# Reading a two-helix binder against an archaeal kinase

The target is a kinase from Nitrososphaerota, a group of archaea; the chain used here may be only one domain of it. Kinases transfer phosphate groups, typically from ATP.

Target sequence: MTIMIVVVCGLPGTGKTTIAKKLAPIINAIVLSTDKIRKELIPNPTYQKEERALIFDVMILLAKYLHSADKNCILDATFNKEYSRNQVKNDLKVSEDQFFVVECICPEKIILSRLENRKDDYSDADIFVYRQMKKIYEPITSKHITIDTSLDSDYNVKLIYKFITGK

The binder is a 73-residue minibinder.

Starting binder sequence: MRRRLTSEERRARAERFAEIAEDFADEFSQFAERFERALLAALGGSDRRRSVRRFRSGANRRFREFLRQALRQ

The site is a mostly greasy surface with charges around it. On the target, L54, V58, L61, L62 and Y65 offer helical surface, I30 and L32 lie in strands, and L41, I42 and P43 add a further nonpolar patch. E40, D57, K64 and K71 supply the charges. The starting binder covers this with two helices: helix 1 brings F24, F28, F31 and F35, while helix 2 brings F55, F63 and F66. All structures and effects described here come from a prediction model, not from measurement, and may not reflect real binding.

Each variant below is built on the current lead, meaning the best design so far, and compared with it.

## Helix 2, from its tail to its middle

What happens when L71, near the end of helix 2, becomes acidic in L71D?

Result: the variant is inferior by the score, and the starting design remains the current lead. The backbone of L71 hydrogen-bonds to the target's K71; D71 forms a salt bridge with that lysine instead. The whole pose shifts, and binder D23 loses its backbone hydrogen bond to target Y65. The new charge pair probably does not repay those losses.

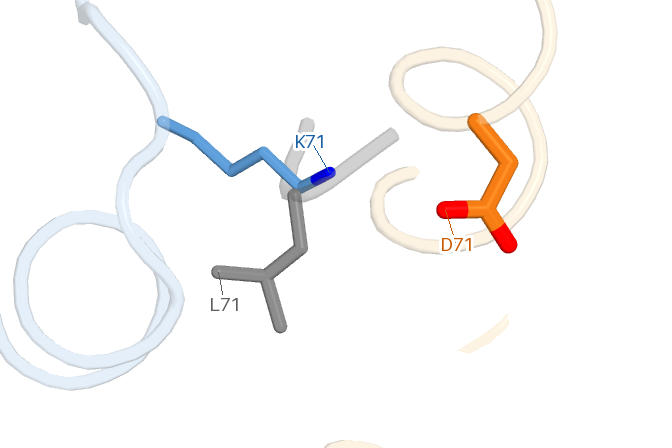
L71D beside target K71, with the old binder laid onto the new pose; the old side chain is gray, the new one orange and the target's residues blue. Here and below, any dashes link polar atoms that lie close in one sampled model; the text goes by what most predictions agree on, which may be fewer bonds.

What does a hydroxyl do in the middle of helix 2, in F63Y?

Result: the mutation is predicted to be tolerated, with no real change, so the lead stays. F63 rests against the target's I37, E40, L41, V58 and L62. Y63 keeps E40, L41 and L62 and hydrogen-bonds to E40, but binder R62 loses its salt bridge with that same glutamate. Gain and loss may roughly cancel.

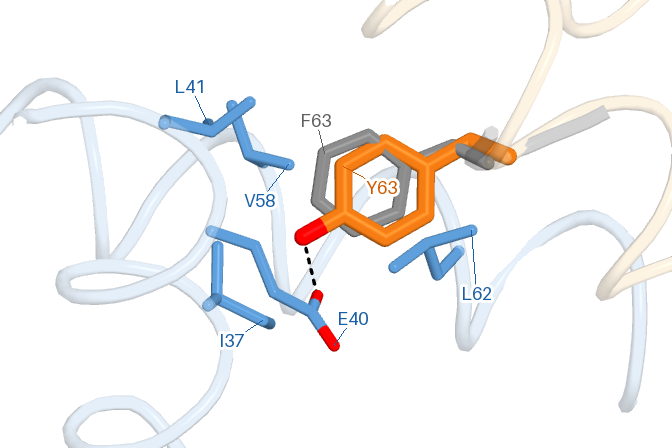
F63Y with target residues I37, E40, L41, V58 and L62.

## The K64 and Y65 corner, and the binder's tail

Can helix 1 take a shorter acid at position 27 while the tail of helix 2 turns polar, in E27D with L71Q?

Result: the pair is predicted to be very damaging, and the lead is unchanged. E27 lies along the target's L61 and Y65, with a salt bridge to K64 and a hydrogen bond to Y65. The model cannot place the variant reliably, so its new contacts are unreadable. Aspartate keeps the charge but is shorter, which may weaken its reach; the pairing prevents blaming either mutation.

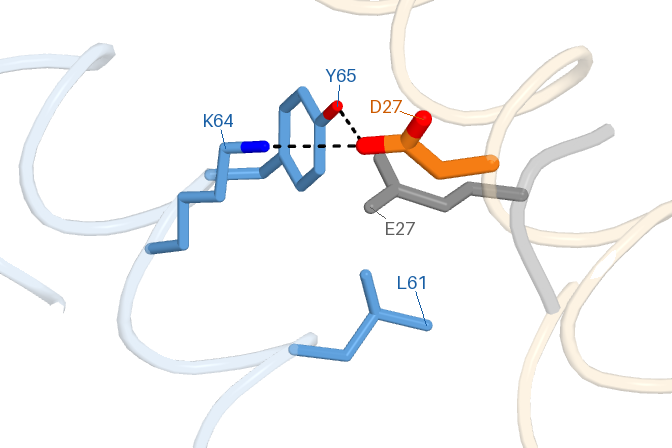
E27D with target residues L61, K64 and Y65.

Does a large aromatic help at the very end of the chain, in Q73W?

Result: it makes a poorer predicted binder, and the lead holds. Q73 only grazes the target's I30 and K71, and W73 does no more than brush A69. Elsewhere, binder L43 gains contact with target P43 and binder L71 with target K71, so the contacts do not explain the drop.

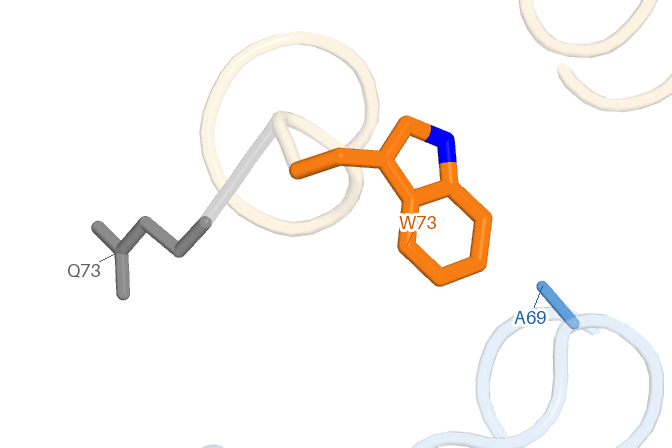
Q73W near target A69, with the old binder laid onto the new pose.

What if two greasy residues are reshaped together, L43F late in helix 1 and L71I near the end of helix 2?

Result: this variant is predicted to be harmful, though not drastically, and is not carried forward. F43 sits more firmly against the target's P43 than L43 does. I71 keeps the backbone hydrogen bond to K71 and adds contact with A69, while binder F35 loses I42. Most local contacts hold or improve, so the result is largely unexplained.

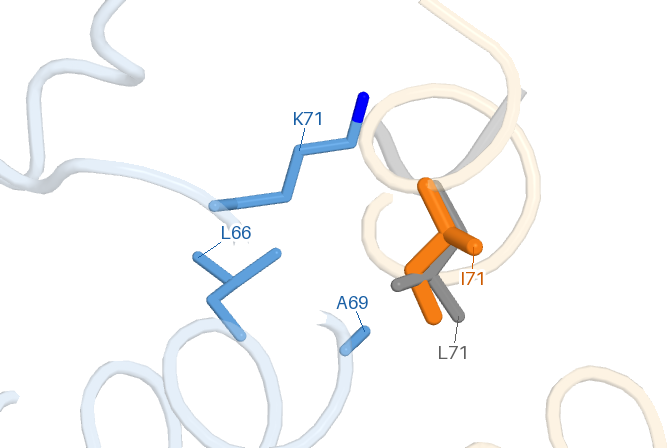
L71I with target residues L66, A69 and K71.

## Helix 1 along D57, and its neighbors

Can tryptophan replace the arginine midway along helix 1, in R34W?

Result: the mutation is predicted to be severely damaging, so the lead remains. R34 lies against the target's L54 and forms a salt bridge with D57. With W34 the model finds no dependable placement. Tryptophan has no positive charge to offer D57, a likely part of the problem.

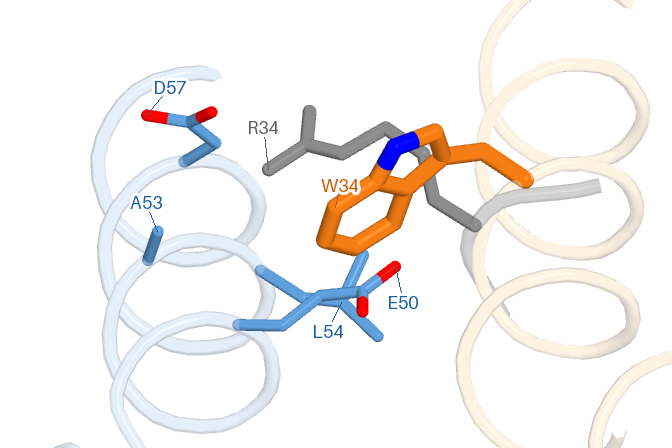
R34W with target residues E50, A53, L54 and D57, the variant laid onto the earlier design's pose.

What if helix 1 swaps character at two points, with a greasy residue in E27L and an acid in L39D?

Result: the double variant is far inferior by the score, and the lead stands. E27 bridges to the target's K64 and bonds to Y65, while L39 rests on I42 and P43. No trustworthy pose is available for comparison. Leucine cannot pair with K64, and a charge suits a nonpolar patch poorly; either change could contribute.

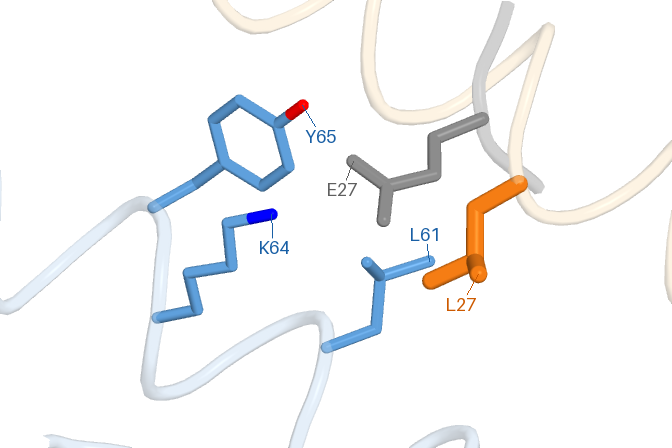
E27L with target residues L61, K64 and Y65, the variant laid onto the earlier design's pose.

How does the interface respond to three changes at once: F24Q and R34K in helix 1, and F55H in helix 2?

Result: this is a much poorer predicted binder, and the lead is kept. F24 covers the target's L61, L62 and Y65; R34 serves L54 and D57; F55 touches E40, L41 and P43. The model loses confidence in the complex. Replacing two phenylalanines with more polar side chains probably costs greasy contact, but the trio cannot be untangled.

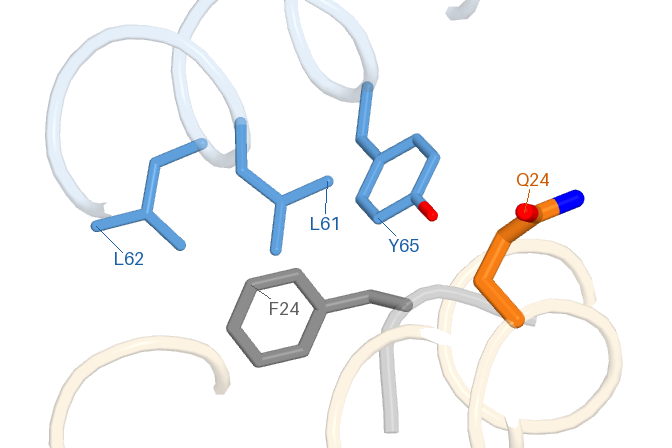
F24Q with target residues L61, L62 and Y65.

## The far end of helix 1, then back to the tail

Is there room for a longer side chain late in helix 1, in A41M?

Result: the mutation is predicted to be harmless, with a score about level, and the lead is not replaced. A41 grazes the target's T46; M41 grazes T46, Q48 and E50. Binder L71 gains L66, while binder F55 loses L41. The extra length seems to find little to hold.

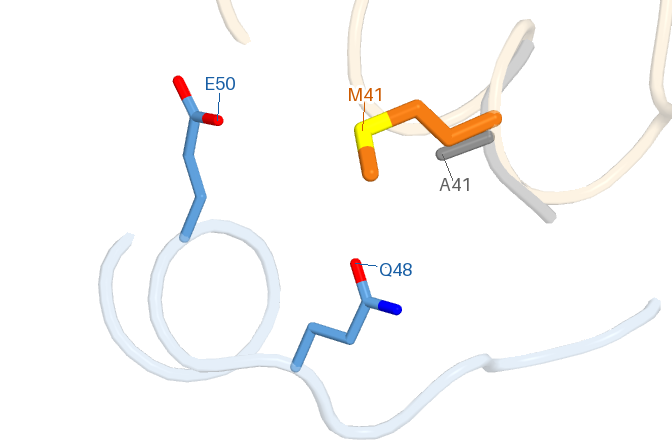
A41M with target residues Q48 and E50.

Can position 27 lose its charge but stay polar, in E27Q, while L71M alters the tail?

Result: the pair is predicted to be highly damaging, and the lead stays put. Glutamine is close to glutamate in size but cannot form the salt bridge to the target's K64, a plausible cost. The predicted complex is too uncertain to show what replaces the old contacts, and L71M may share the blame.

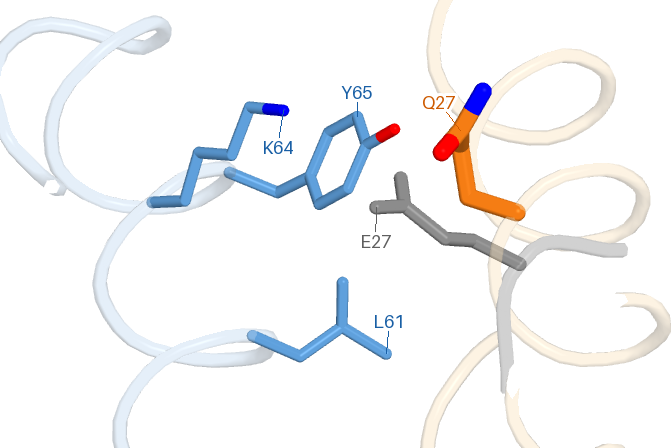
E27Q with target residues L61, K64 and Y65.

What does a positive charge do near the end of helix 2, in L71K?

Result: the variant is far inferior by the score, leaving the lead as it was. The backbone hydrogen bond from L71 to the target's K71 disappears, and the binder's new lysine settles on nothing. Two like charges probably repel here. Binder D23 also loses its backbone bond to Y65.

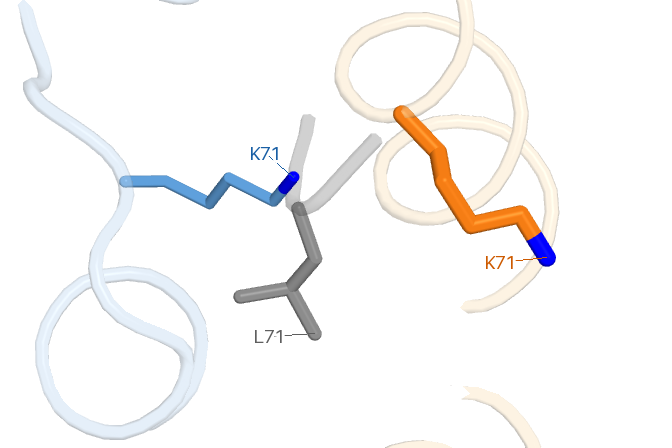
L71K beside target K71, with the old binder laid onto the new pose.

## The inner face of helix 2

Does a hydroxyl fit at position 66 of helix 2, in F66Y?

Result: the mutation is predicted to be extremely harmful, and the lead does not change. F66 lies among the target's I30, L32 and L62, all nonpolar. The model gives no reliable pose for Y66. A polar hydroxyl in such greasy surroundings is the likely difficulty.

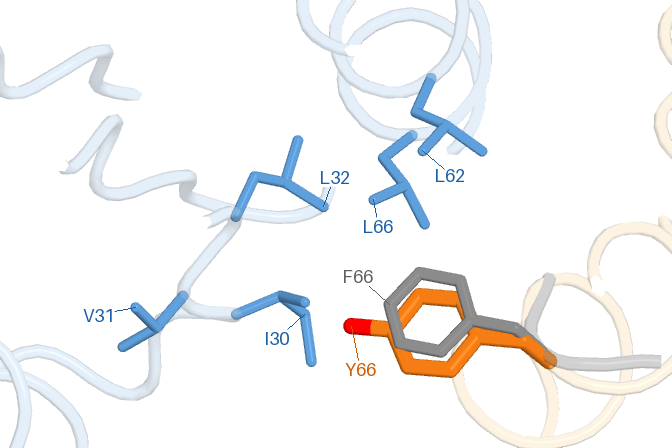
F66Y with target residues I30, V31, L32, L62 and L66.

What if F63, one turn earlier, becomes the smaller L63?

Result: F63L is predicted to be advantageous, and it becomes the current lead. L63 itself keeps only the target's L41 of the five residues F63 touches. Nearby, binder L67 gains Y65 and binder L71 gains L66. The smaller side chain may let its neighbors settle closer, though the contacts only partly explain the gain.

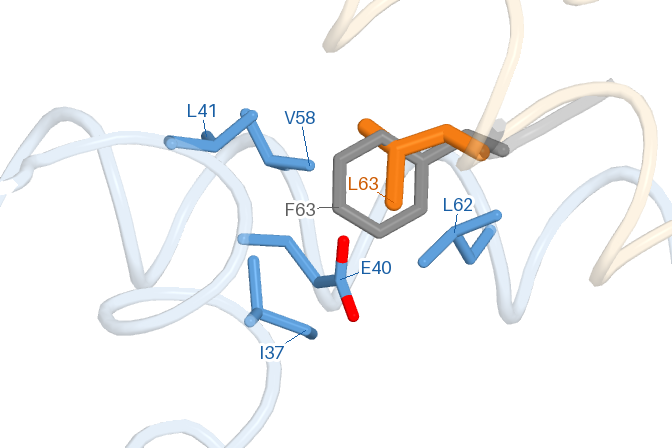
F63L with target residues I37, E40, L41, V58 and L62.

## The two loops, and both ends of helix 1

What happens when both terminal loops change, with T6G near the start and Q73D at the end?

Result: the pair is a poorer predicted binder, so the F63L design remains the lead. Position 6 has no lasting target contact before or after. In this lead, Q73 rests on the target's I30 and its backbone hydrogen-bonds to K71; D73 merely grazes K71. Losing that hold is a plausible cost, despite aspartate's opposite charge.

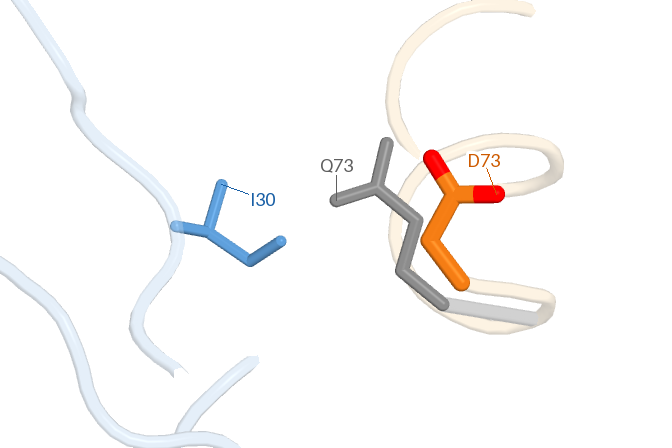
Q73D near target I30.

Can helix 1 absorb three small changes: D23E, A38V and A42S?

Result: together they are predicted to be helpful, and the triple variant becomes the current lead. E23 keeps D23's contacts with the target's Y65. V38 now meets I42, E50, E51 and L54, where A38 only skims I42 and L54. S42 trades contact with N44 for hydrogen bonds to it, one from the binder's backbone and one from the serine side chain to N44's backbone. Valine's extra bulk and serine's polarity fit these gains, but the three are not separated.

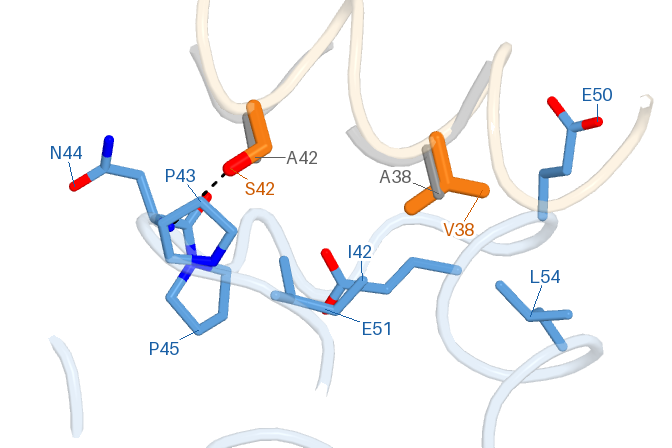
A42S and A38V with target residues I42, P43, N44, P45, E50, E51 and L54.

## Aromatics on helix 2

How do two aromatic swaps on helix 2, F55Y and F66W, work together?

Result: the pair is superior by the score and becomes the current lead. Y55 keeps the target's L41 and P43, and its side chain adds a hydrogen bond to the backbone of E40. W66 holds L32 and L62 and adds I30 and L66. Binder L43, L67 and A70 each lose a contact. Tryptophan's larger aromatic surface probably helps, but the mutations are not tested apart.

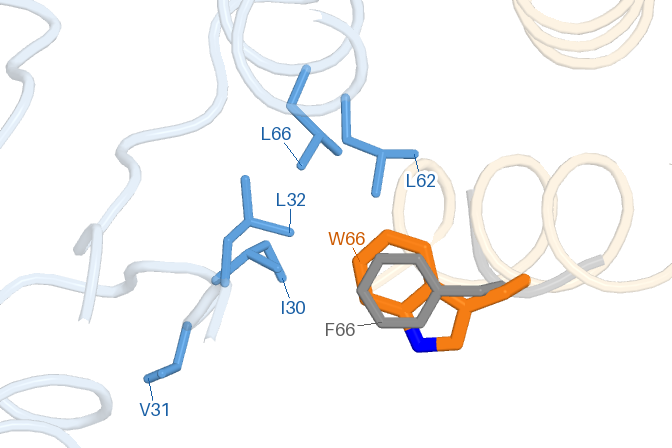
F66W with target residues I30, V31, L32, L62 and L66.

This is the best design overall, predicted to be far better than the start. It carries D23E, A38V, A42S, F55Y, F63L and F66W.

Final binder sequence: MRRRLTSEERRARAERFAEIAEEFADEFSQFAERFERVLLASLGGSDRRRSVRRYRSGANRRLREWLRQALRQ

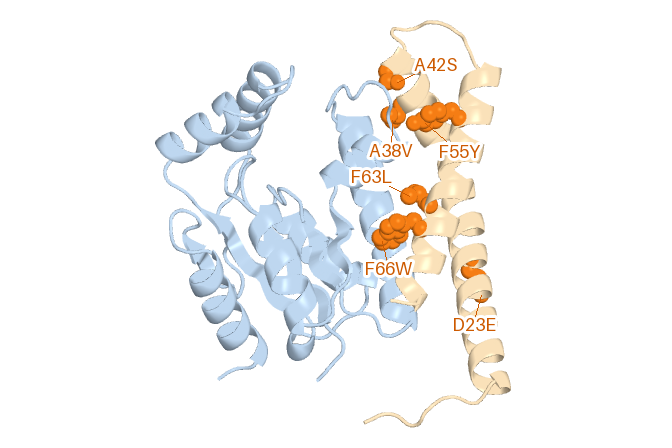
The whole final complex, with the target pale blue, the binder pale orange and the side chains that differ from the start as orange spheres.

## What this target wants from a binder

The predictions favor a greasy helix 1 face, with F24, F28, F31 and F35 against the target's L41, L54, V58, L61, L62 and Y65. Around it, they favor charges that match: E27 toward K64 and R34 toward D57. Every replacement of E27 fares far worse, but always alongside another mutation, so that lesson is strong only in pattern. R34W fails by itself.

On helix 2, position 66 wants a large, mostly nonpolar aromatic for I30, L32 and L62. Tyrosine fails there alone, while tryptophan succeeds in company with F55Y. Position 63 accepts tyrosine and prefers leucine. At position 55, tyrosine appears in a winning pair and histidine in a losing trio, so neither is settled.

Near the target's K71, the predictions favor keeping L71 and Q73, whose backbones both hydrogen-bond to that lysine in the final design. Charged residues at 71 do badly alone, lysine worst; the other swaps there also lose, but only in pairs. Toward E50, E51 and N44, valine at 38 and serine at 42 look promising as part of a set. Above all, avoid polar groups in the I30 pocket and avoid trading away the charges that face K64 and D57.